The target is a MmcQ/YjbR family DNA-binding protein from Vibrio.

Target sequence: MNRFCLRIVVQLKSLVSLLLSYKGSTEEFPFGPETQVFKVKGKMFALIGRREGKDFINLKADPEDVPFLIEQFESISGGYHMNKRHWVTVTLDHSENEIVLEDLIAKSYQLVVSKLTKAQKLALSI

Starting nanobody, numbered sequentially along the chain: EVQLVESGGGLVQPGGSLTLSCAASGFTVSNYKMAWYRQAPGKKRELVAGIIDDTRRVYMDSVKGRFTISRDNAKNSVYLQMNSLRAEDTAVYYCARISFMRITGKWSFHWGQGTLVTVSS

Predicted structure:
């Protein structure tokens, strides 16, 4: 029998729910309905899109970690249409995503929040 | 000091079985995400299997149903049971600890020296 059920596919509804669960997170469609942008206090921390028939997410990363993440994880590459020093792209059809994706999202949110003004941070109740 | 020592590699015929072991010291394996990676000559290192937490395991597609990752907390060790081995499973296998350190905000990756698995007739 086919092994199609052994493929790991991230459920986009669950991923969107997770992204929206971050304090102050909002969803926008600035490039049309196929691209979902997630922001906190007007700053993007995640972008979901599709390329070559596969879903992906762009996430901010520490520039010191970017080369290391790309080396360690098959699903991670330099940010697609993003500054490749500060962003990575995660293709959402790899089993390794279950190991790392939640932590990558948390880090992206943390990095963006860390650059907000004191007033903006206070408004998030953090 | 974090140390990971792999063992159990060797030469095996197609269809055969091996159990790889990873003895860990300097940390408690149950507190971390643990994984097996492999690297064949001229290829990028790839995830084989991982332990996310007490219940969740992940496997690359080509090993699902053939390989099983497990851990023994009393022995502070991680295992990879490899069944129905194929020539394309030939690689150096590495045990890895993968963590995101919330306090420092840094990813931390540790792996051992690896153990060679050769599958040939």
């Amino acid at each position: 029998m086919n092994r199609f059920c052994l493929r790991i596919v991230v459920q986009l509804k669950s991923l969107v729910s997770l992204l929206l669960s971050y304090k102050g997170s909002t969803e926008e469609f600035p490039f049309g309905p196929e691209t979902q942008v997630f922001k906190v206090k007007g700053k993007m921390f995640a972008l979901i899109g599709r390329r070559e028939g596969k879903d992906f997410i762009n996430l901010k990363a520490d520039p010191e970690d970017v080369p290391f993440l790309i080396e360690q994880f098959e699903s991670i590459s330099g940010g697609y249409h993003m500054n490749k020093r500060h962003w990575v792209t995660v293709t959402l059809d790899h089993s390794e995503n279950e190991i790392v994706l939640e932590d990558l999202i948390a880090k992206s949110y943390q990095l963006v929040v860390s650059k907000l003004t004191k007033a903006q941070k206070l408004a998030l109740s953090i | 000091e974090v140390q990971l020592v792999e063992s159990g590699g060797g030469l095996v015929q197609p269809g055969g079985s091996l159990t790889l072991s990873c003895a860990a010291s300097g940390f408690t394996v149950s507190n971390y995400k643990m994984a097996w990676y492999r690297q064949a000559p001229g290829k990028k290192r790839e995830l084989v299997a991982g332990i996310i937490d007490d219940t969740r395991r992940v496997y690359m597609d080509s090993v699902k149903g053939r390989f099983t990752i497990s851990r023994d907390n009393a022995k502070n060790s991680v295992y990879l049971q490899m069944n129905s081995l194929r020539a394309e499973d030939t690689a150096v296998y590495y045990c890895a600890r993968i963590s995101f350190m919330r306090i420092t905000g840094k990813w931390s990756f540790h792996w051992g020296q690896g153990t060679l698995v050769t599958v040939s007739s």

All structures and binding effects described here are computed predictions, not measurements.

Does the F100R variant outperform the starting nanobody at binding?

Prediction: No, it underperforms. In the binder's CDR3 loop, F100 rests against the target's D103 and K107. Arginine might pair with D103, but it would also bring a positive charge near K107. The variant has no reliable modelled pose, so this explanation is tentative.

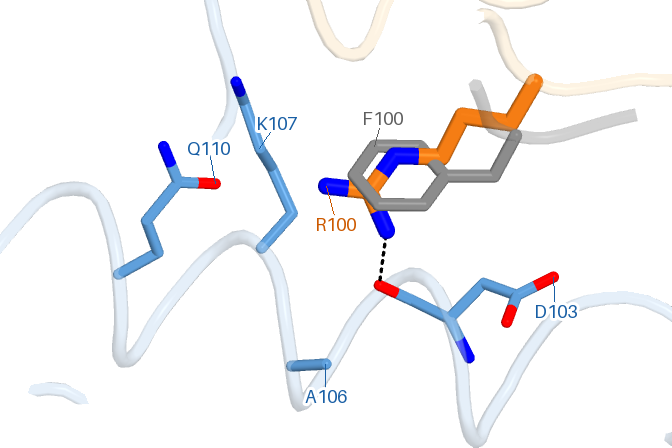
F100R beside target residues D103, A106, K107 and Q110, with the old side chain gray, the new one orange and the target's residues blue. Each close-up shows one of several predicted models, with close polar atoms joined by dashes; the description keeps to bonds found in a majority of the models.

Is the G50L variant worth synthesizing if the goal is tighter binding?

Prediction: No, it probably binds far worse. G50 in CDR2 only grazes the target's I99. The variant cannot be placed with confidence, but leucine plausibly crowds the space that I99 occupies.

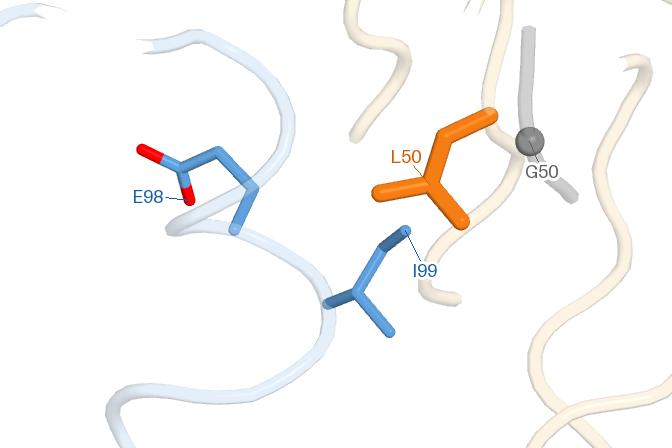
G50L beside target residues E98 and I99.

Does D54E improve binding to the target?

Prediction: Yes, and this variant becomes the current lead. The mutation lengthens a CDR2 side chain while keeping its negative charge. Neither residue touches the target consistently, so the contacts do not explain the gain.

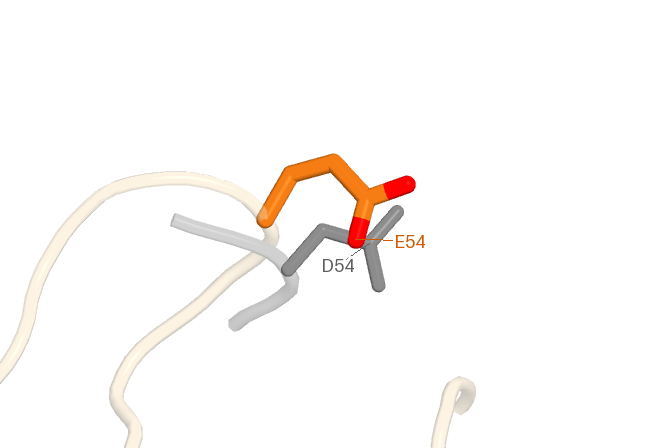
D54E, with no target residue close enough to draw.

Does the K33E variant bind the target more tightly than the current lead?

Prediction: No, binding is far weaker. K33 in CDR1 lies against the target's I99, hydrogen bonds to its backbone and forms a salt bridge with the target's D103. No dependable pose emerges for the variant, but glutamate would likely lose both polar interactions and repel D103.

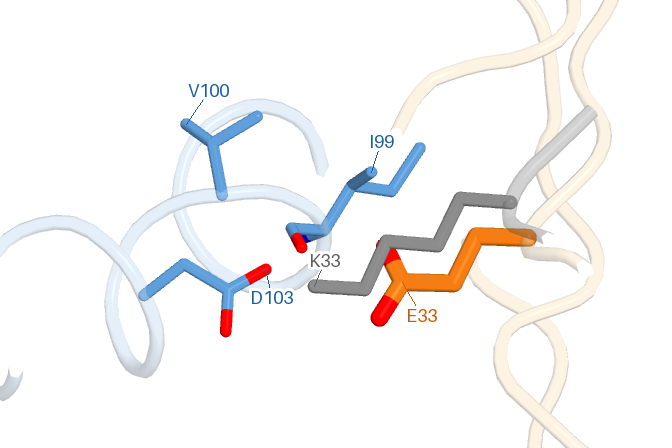
K33E beside target residues I99, V100 and D103.

Will the target be bound less tightly after I52L?

Prediction: Yes, less tightly. Both side chains at this CDR2 position touch the target's E98 and I99. Isoleucine's branching may fit better, though the contacts show no difference.

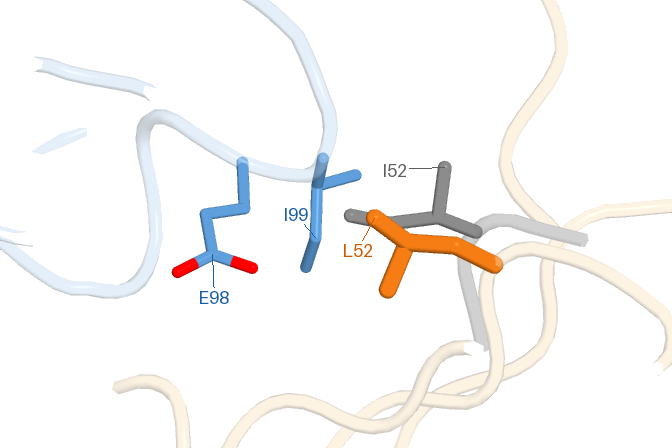
I52L beside target residues E98 and I99.

Does the Y59N variant outperform the current lead at binding?

Prediction: No, they perform alike, and Y59 stays. This CDR2 residue hydrogen bonds to the target's S95 through its own backbone. Asparagine keeps that bond, which probably explains why the ring is dispensable.

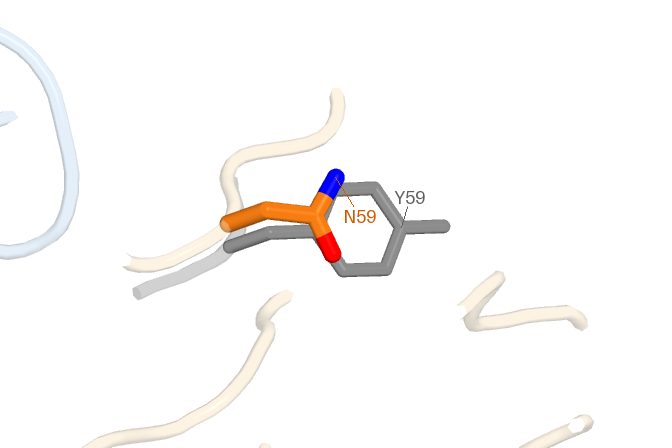
Y59N, with no target residue close enough to draw.

Is the R102Y/W107F variant worth synthesizing for tighter binding?

Prediction: No, it probably binds worse. In CDR3, tyrosine at 102 keeps contact with the target's A106 but loses arginine's salt bridge to D103 and backbone hydrogen bond to Q110. Phenylalanine at 107 still meets the target's L69, V100, D103 and L104, while trading D65 for F68. The smaller ring may fill this largely hydrophobic patch less well, but this step cannot separate the two mutations.

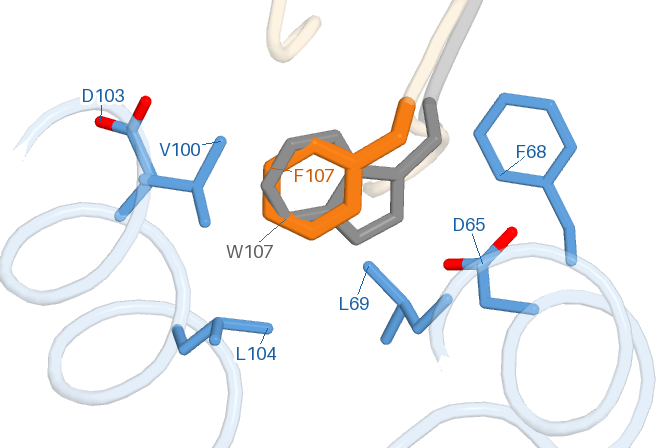
W107F beside target residues D65, F68, L69, V100, D103 and L104.

Does R102Y/G105Y improve binding to the target?

Prediction: Yes, and both CDR3 mutations join D54E in the current lead. Y102 gives up arginine's salt bridge and its bond to the target's Q110, but hydrogen bonds to D103 and lies against D103 and A106. Y105 keeps glycine's backbone hydrogen bond to the target's K107 and adds packing against K107 and Q110. Elsewhere, the binder's L47 loses contact with the target's I99. The two rings plausibly cover more of the target's helical surface, though the gain here belongs to the pair.

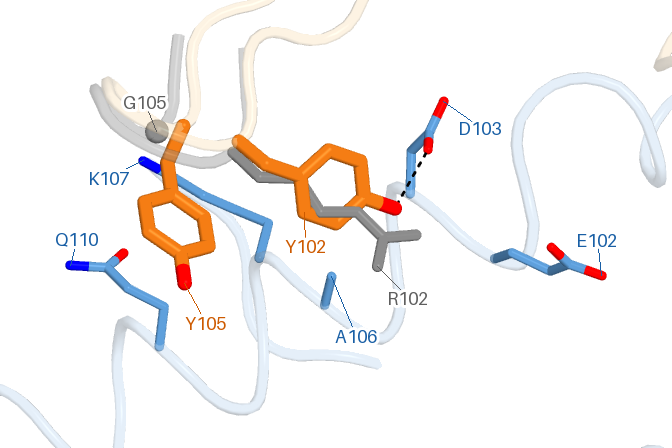
R102Y/G105Y beside target residues E102, D103, A106, K107 and Q110.

Does the Y105I/F109T variant bind more tightly than the current lead?

Prediction: No, binding is far weaker. Two CDR3 rings go at once: Y105, which meets the target's K107 and Q110, and F109, which meets its F68 and F73. Lost aromatic packing is a reasonable guess, but the variant's pose is uncertain and neither mutation can be singled out.

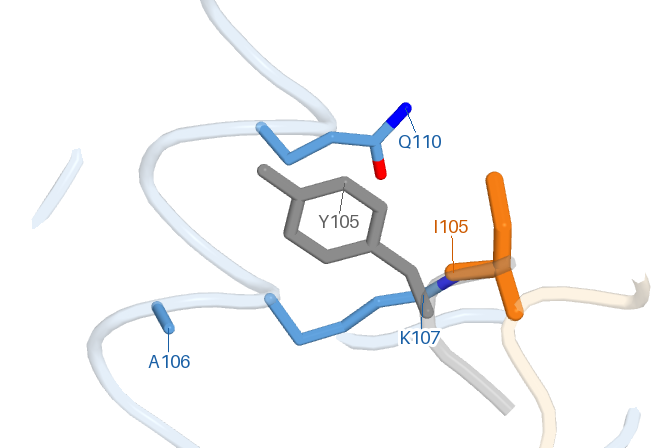
Y105I, laid onto the earlier design's pose, beside target residues A106, K107 and Q110.

Will the target be bound less tightly after I52L is made in the current lead?

Prediction: Yes, less tightly. Leucine again keeps the contacts with the target's E98 and I99. The same result with a different CDR3 suggests a local preference for isoleucine's shape.

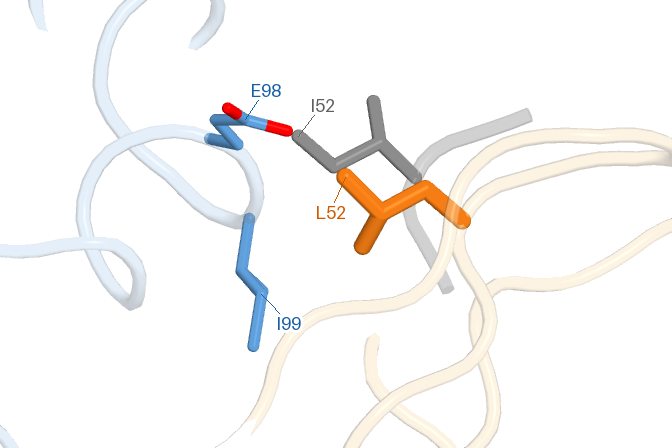
I52L beside target residues E98 and I99.

Does the S99A variant outperform the current lead at binding?

Prediction: Yes, it outperforms, and S99A is carried forward. Neither serine nor alanine at this CDR3 position makes a lasting target contact. Removing the hydroxyl might help the loop settle, but the contacts offer no explanation.

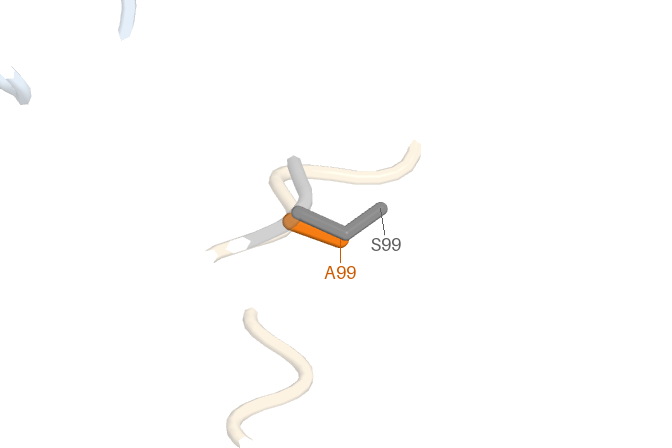
S99A, with no target residue close enough to draw.

Is the Y102N variant worth synthesizing for tighter binding?

Prediction: No, it probably binds far worse. The binder's Y102 hydrogen bonds to the target's D103 and rests on D103 and A106. Asparagine holds no steady contact, presumably because it is too short. In the binder's framework, Y37 loses its hydrogen bond to the backbone of the target's Q72, and L47 trades the target's F73 for E96.

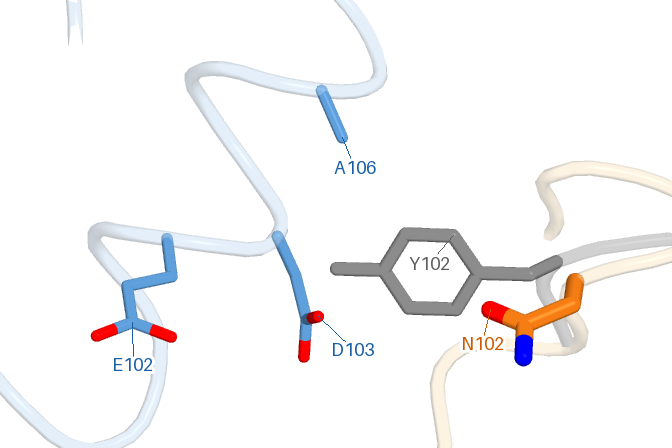
Y102N beside target residues E102, D103 and A106.

Does Y102R improve binding to the target?

Prediction: No, it makes binding worse. Restoring arginine recovers the salt bridge with the target's D103 but loses tyrosine's packing on D103 and A106. The binder's Y37 and L47 change as in the previous step, and its V58 gains contact with the target's I99. This reversal isolates position 102 and suggests that a well-placed ring is worth more here than a charge pair.

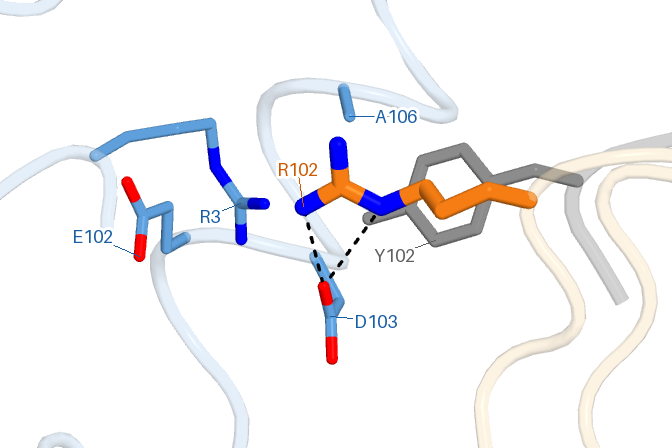
Y102R beside target residues R3, E102, D103 and A106.

Does the R57T variant bind more tightly than the current lead?

Prediction: No, binding is essentially unchanged, and R57 stays. Neither residue at this CDR2 position steadily engages the target, which fits the neutral result. The binder's L47 gains contact with the target's E96, while its F109 loses contact with the target's Q72.

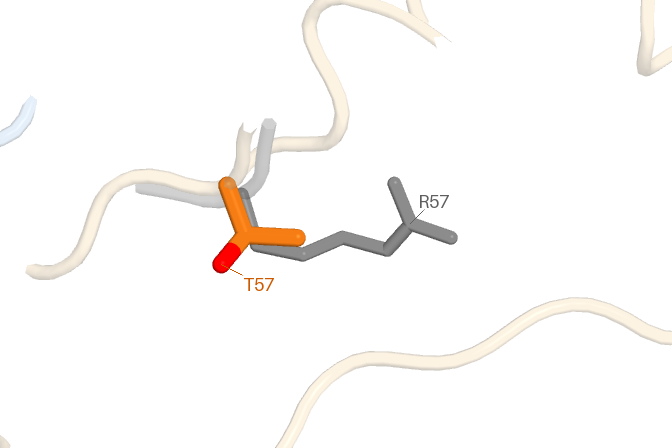
R57T, with no target residue close enough to draw.

Will the target be bound less tightly after I51L/F100Q?

Prediction: Yes, far less tightly. Position 51 in CDR2 only brushes the target's I99 either way, whereas glutamine at 100 loses phenylalanine's contacts with the target's D103 and K107. The pose shifts, and although some new contacts form, the binder's Y37 and Y102 lose their hydrogen bonds to the target. Losing the ring seems the likelier cause, but neither mutation is tested alone.

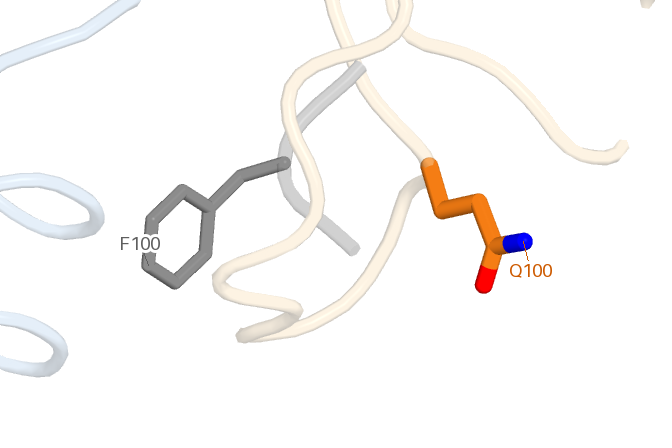
F100Q, with the old binder laid onto the new pose and no target residue close enough to draw.

Does the Y105V variant outperform the current lead at binding?

Prediction: No, it underperforms by a wide margin. Valine keeps the backbone hydrogen bond and packing with the target's K107 but does not reach Q110. The binder's Y102 also stops packing against the target's D103, and its Y37 and L47 change as they do with Y102N. A short, branched side chain apparently cannot stand in for the ring.

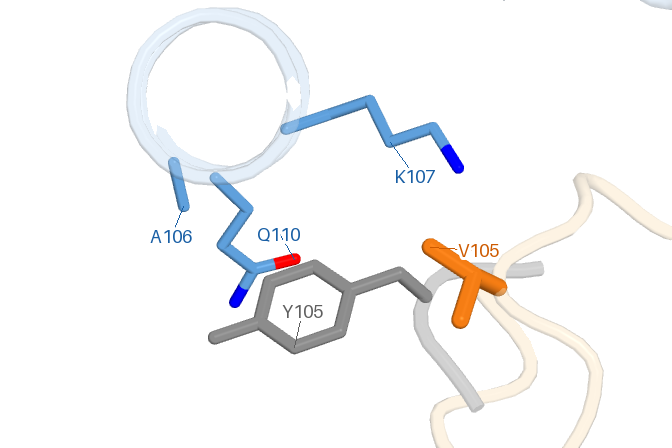
Y105V beside target residues A106, K107 and Q110.

Is the F100D variant worth synthesizing for tighter binding?

Prediction: No, it probably binds far worse. Aspartate loses the ring's contacts with the target's D103 and K107, and D103 may repel it. Among other changes, the binder's Y37 and Y59 lose their hydrogen bonds to the target. Since arginine also fares worse here, the position seems to need nonpolar packing more than either charge.

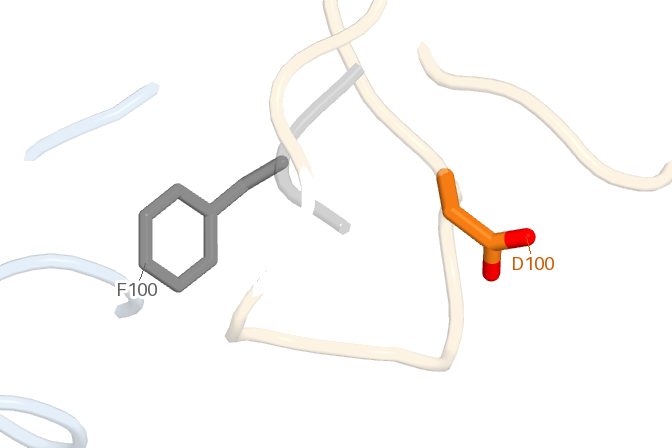
F100D, with the old binder laid onto the new pose and no target residue close enough to draw.

The best design overall carries D54E/S99A/R102Y/G105Y. It is predicted to bind far better than the starting nanobody, with moderate confidence in its modelled interface.

Final sequence: EVQLVESGGGLVQPGGSLTLSCAASGFTVSNYKMAWYRQAPGKKRELVAGIIDETRRVYMDSVKGRFTISRDNAKNSVYLQMNSLRAEDTAVYYCARIAFMYITYKWSFHWGQGTLVTVSS

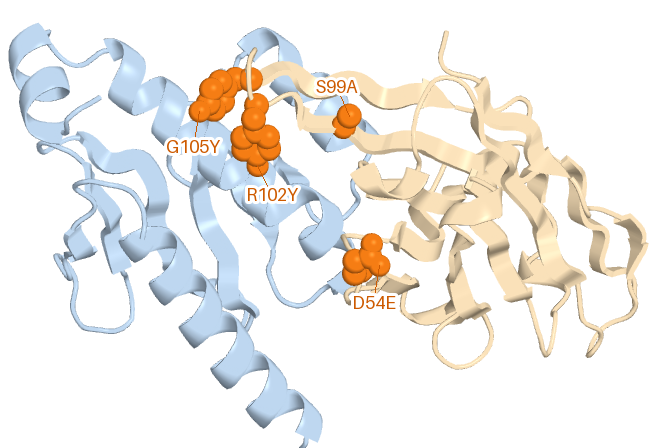
The whole final complex, with the target pale blue, the binder pale orange and the side chains that differ from the start as orange spheres.

Against this target, the predictions favor an aromatic CDR3 spread over a mostly helical surface. The binder's F100, Y102 and Y105 cover the target's D103, A106, K107 and Q110, with Y102 also supplying a hydrogen bond. The binder's W107 and F109 meet a more hydrophobic patch that includes the target's F68, L69, F73, V100 and L104, although the case for keeping these two rings rests on paired mutations.

Around the target's I99, the predictions favor a binder with lysine at 33 to pair with nearby D103, glycine at 50 to leave room, and isoleucine over leucine at 52. They also favor E54 and A99 in the binder, for reasons the contacts do not reveal, while R57T and Y59N make little difference. The changes to avoid are reversing the charge at 33, adding bulk at 50, and replacing the rings at 100, 102 and 105 with short or charged side chains.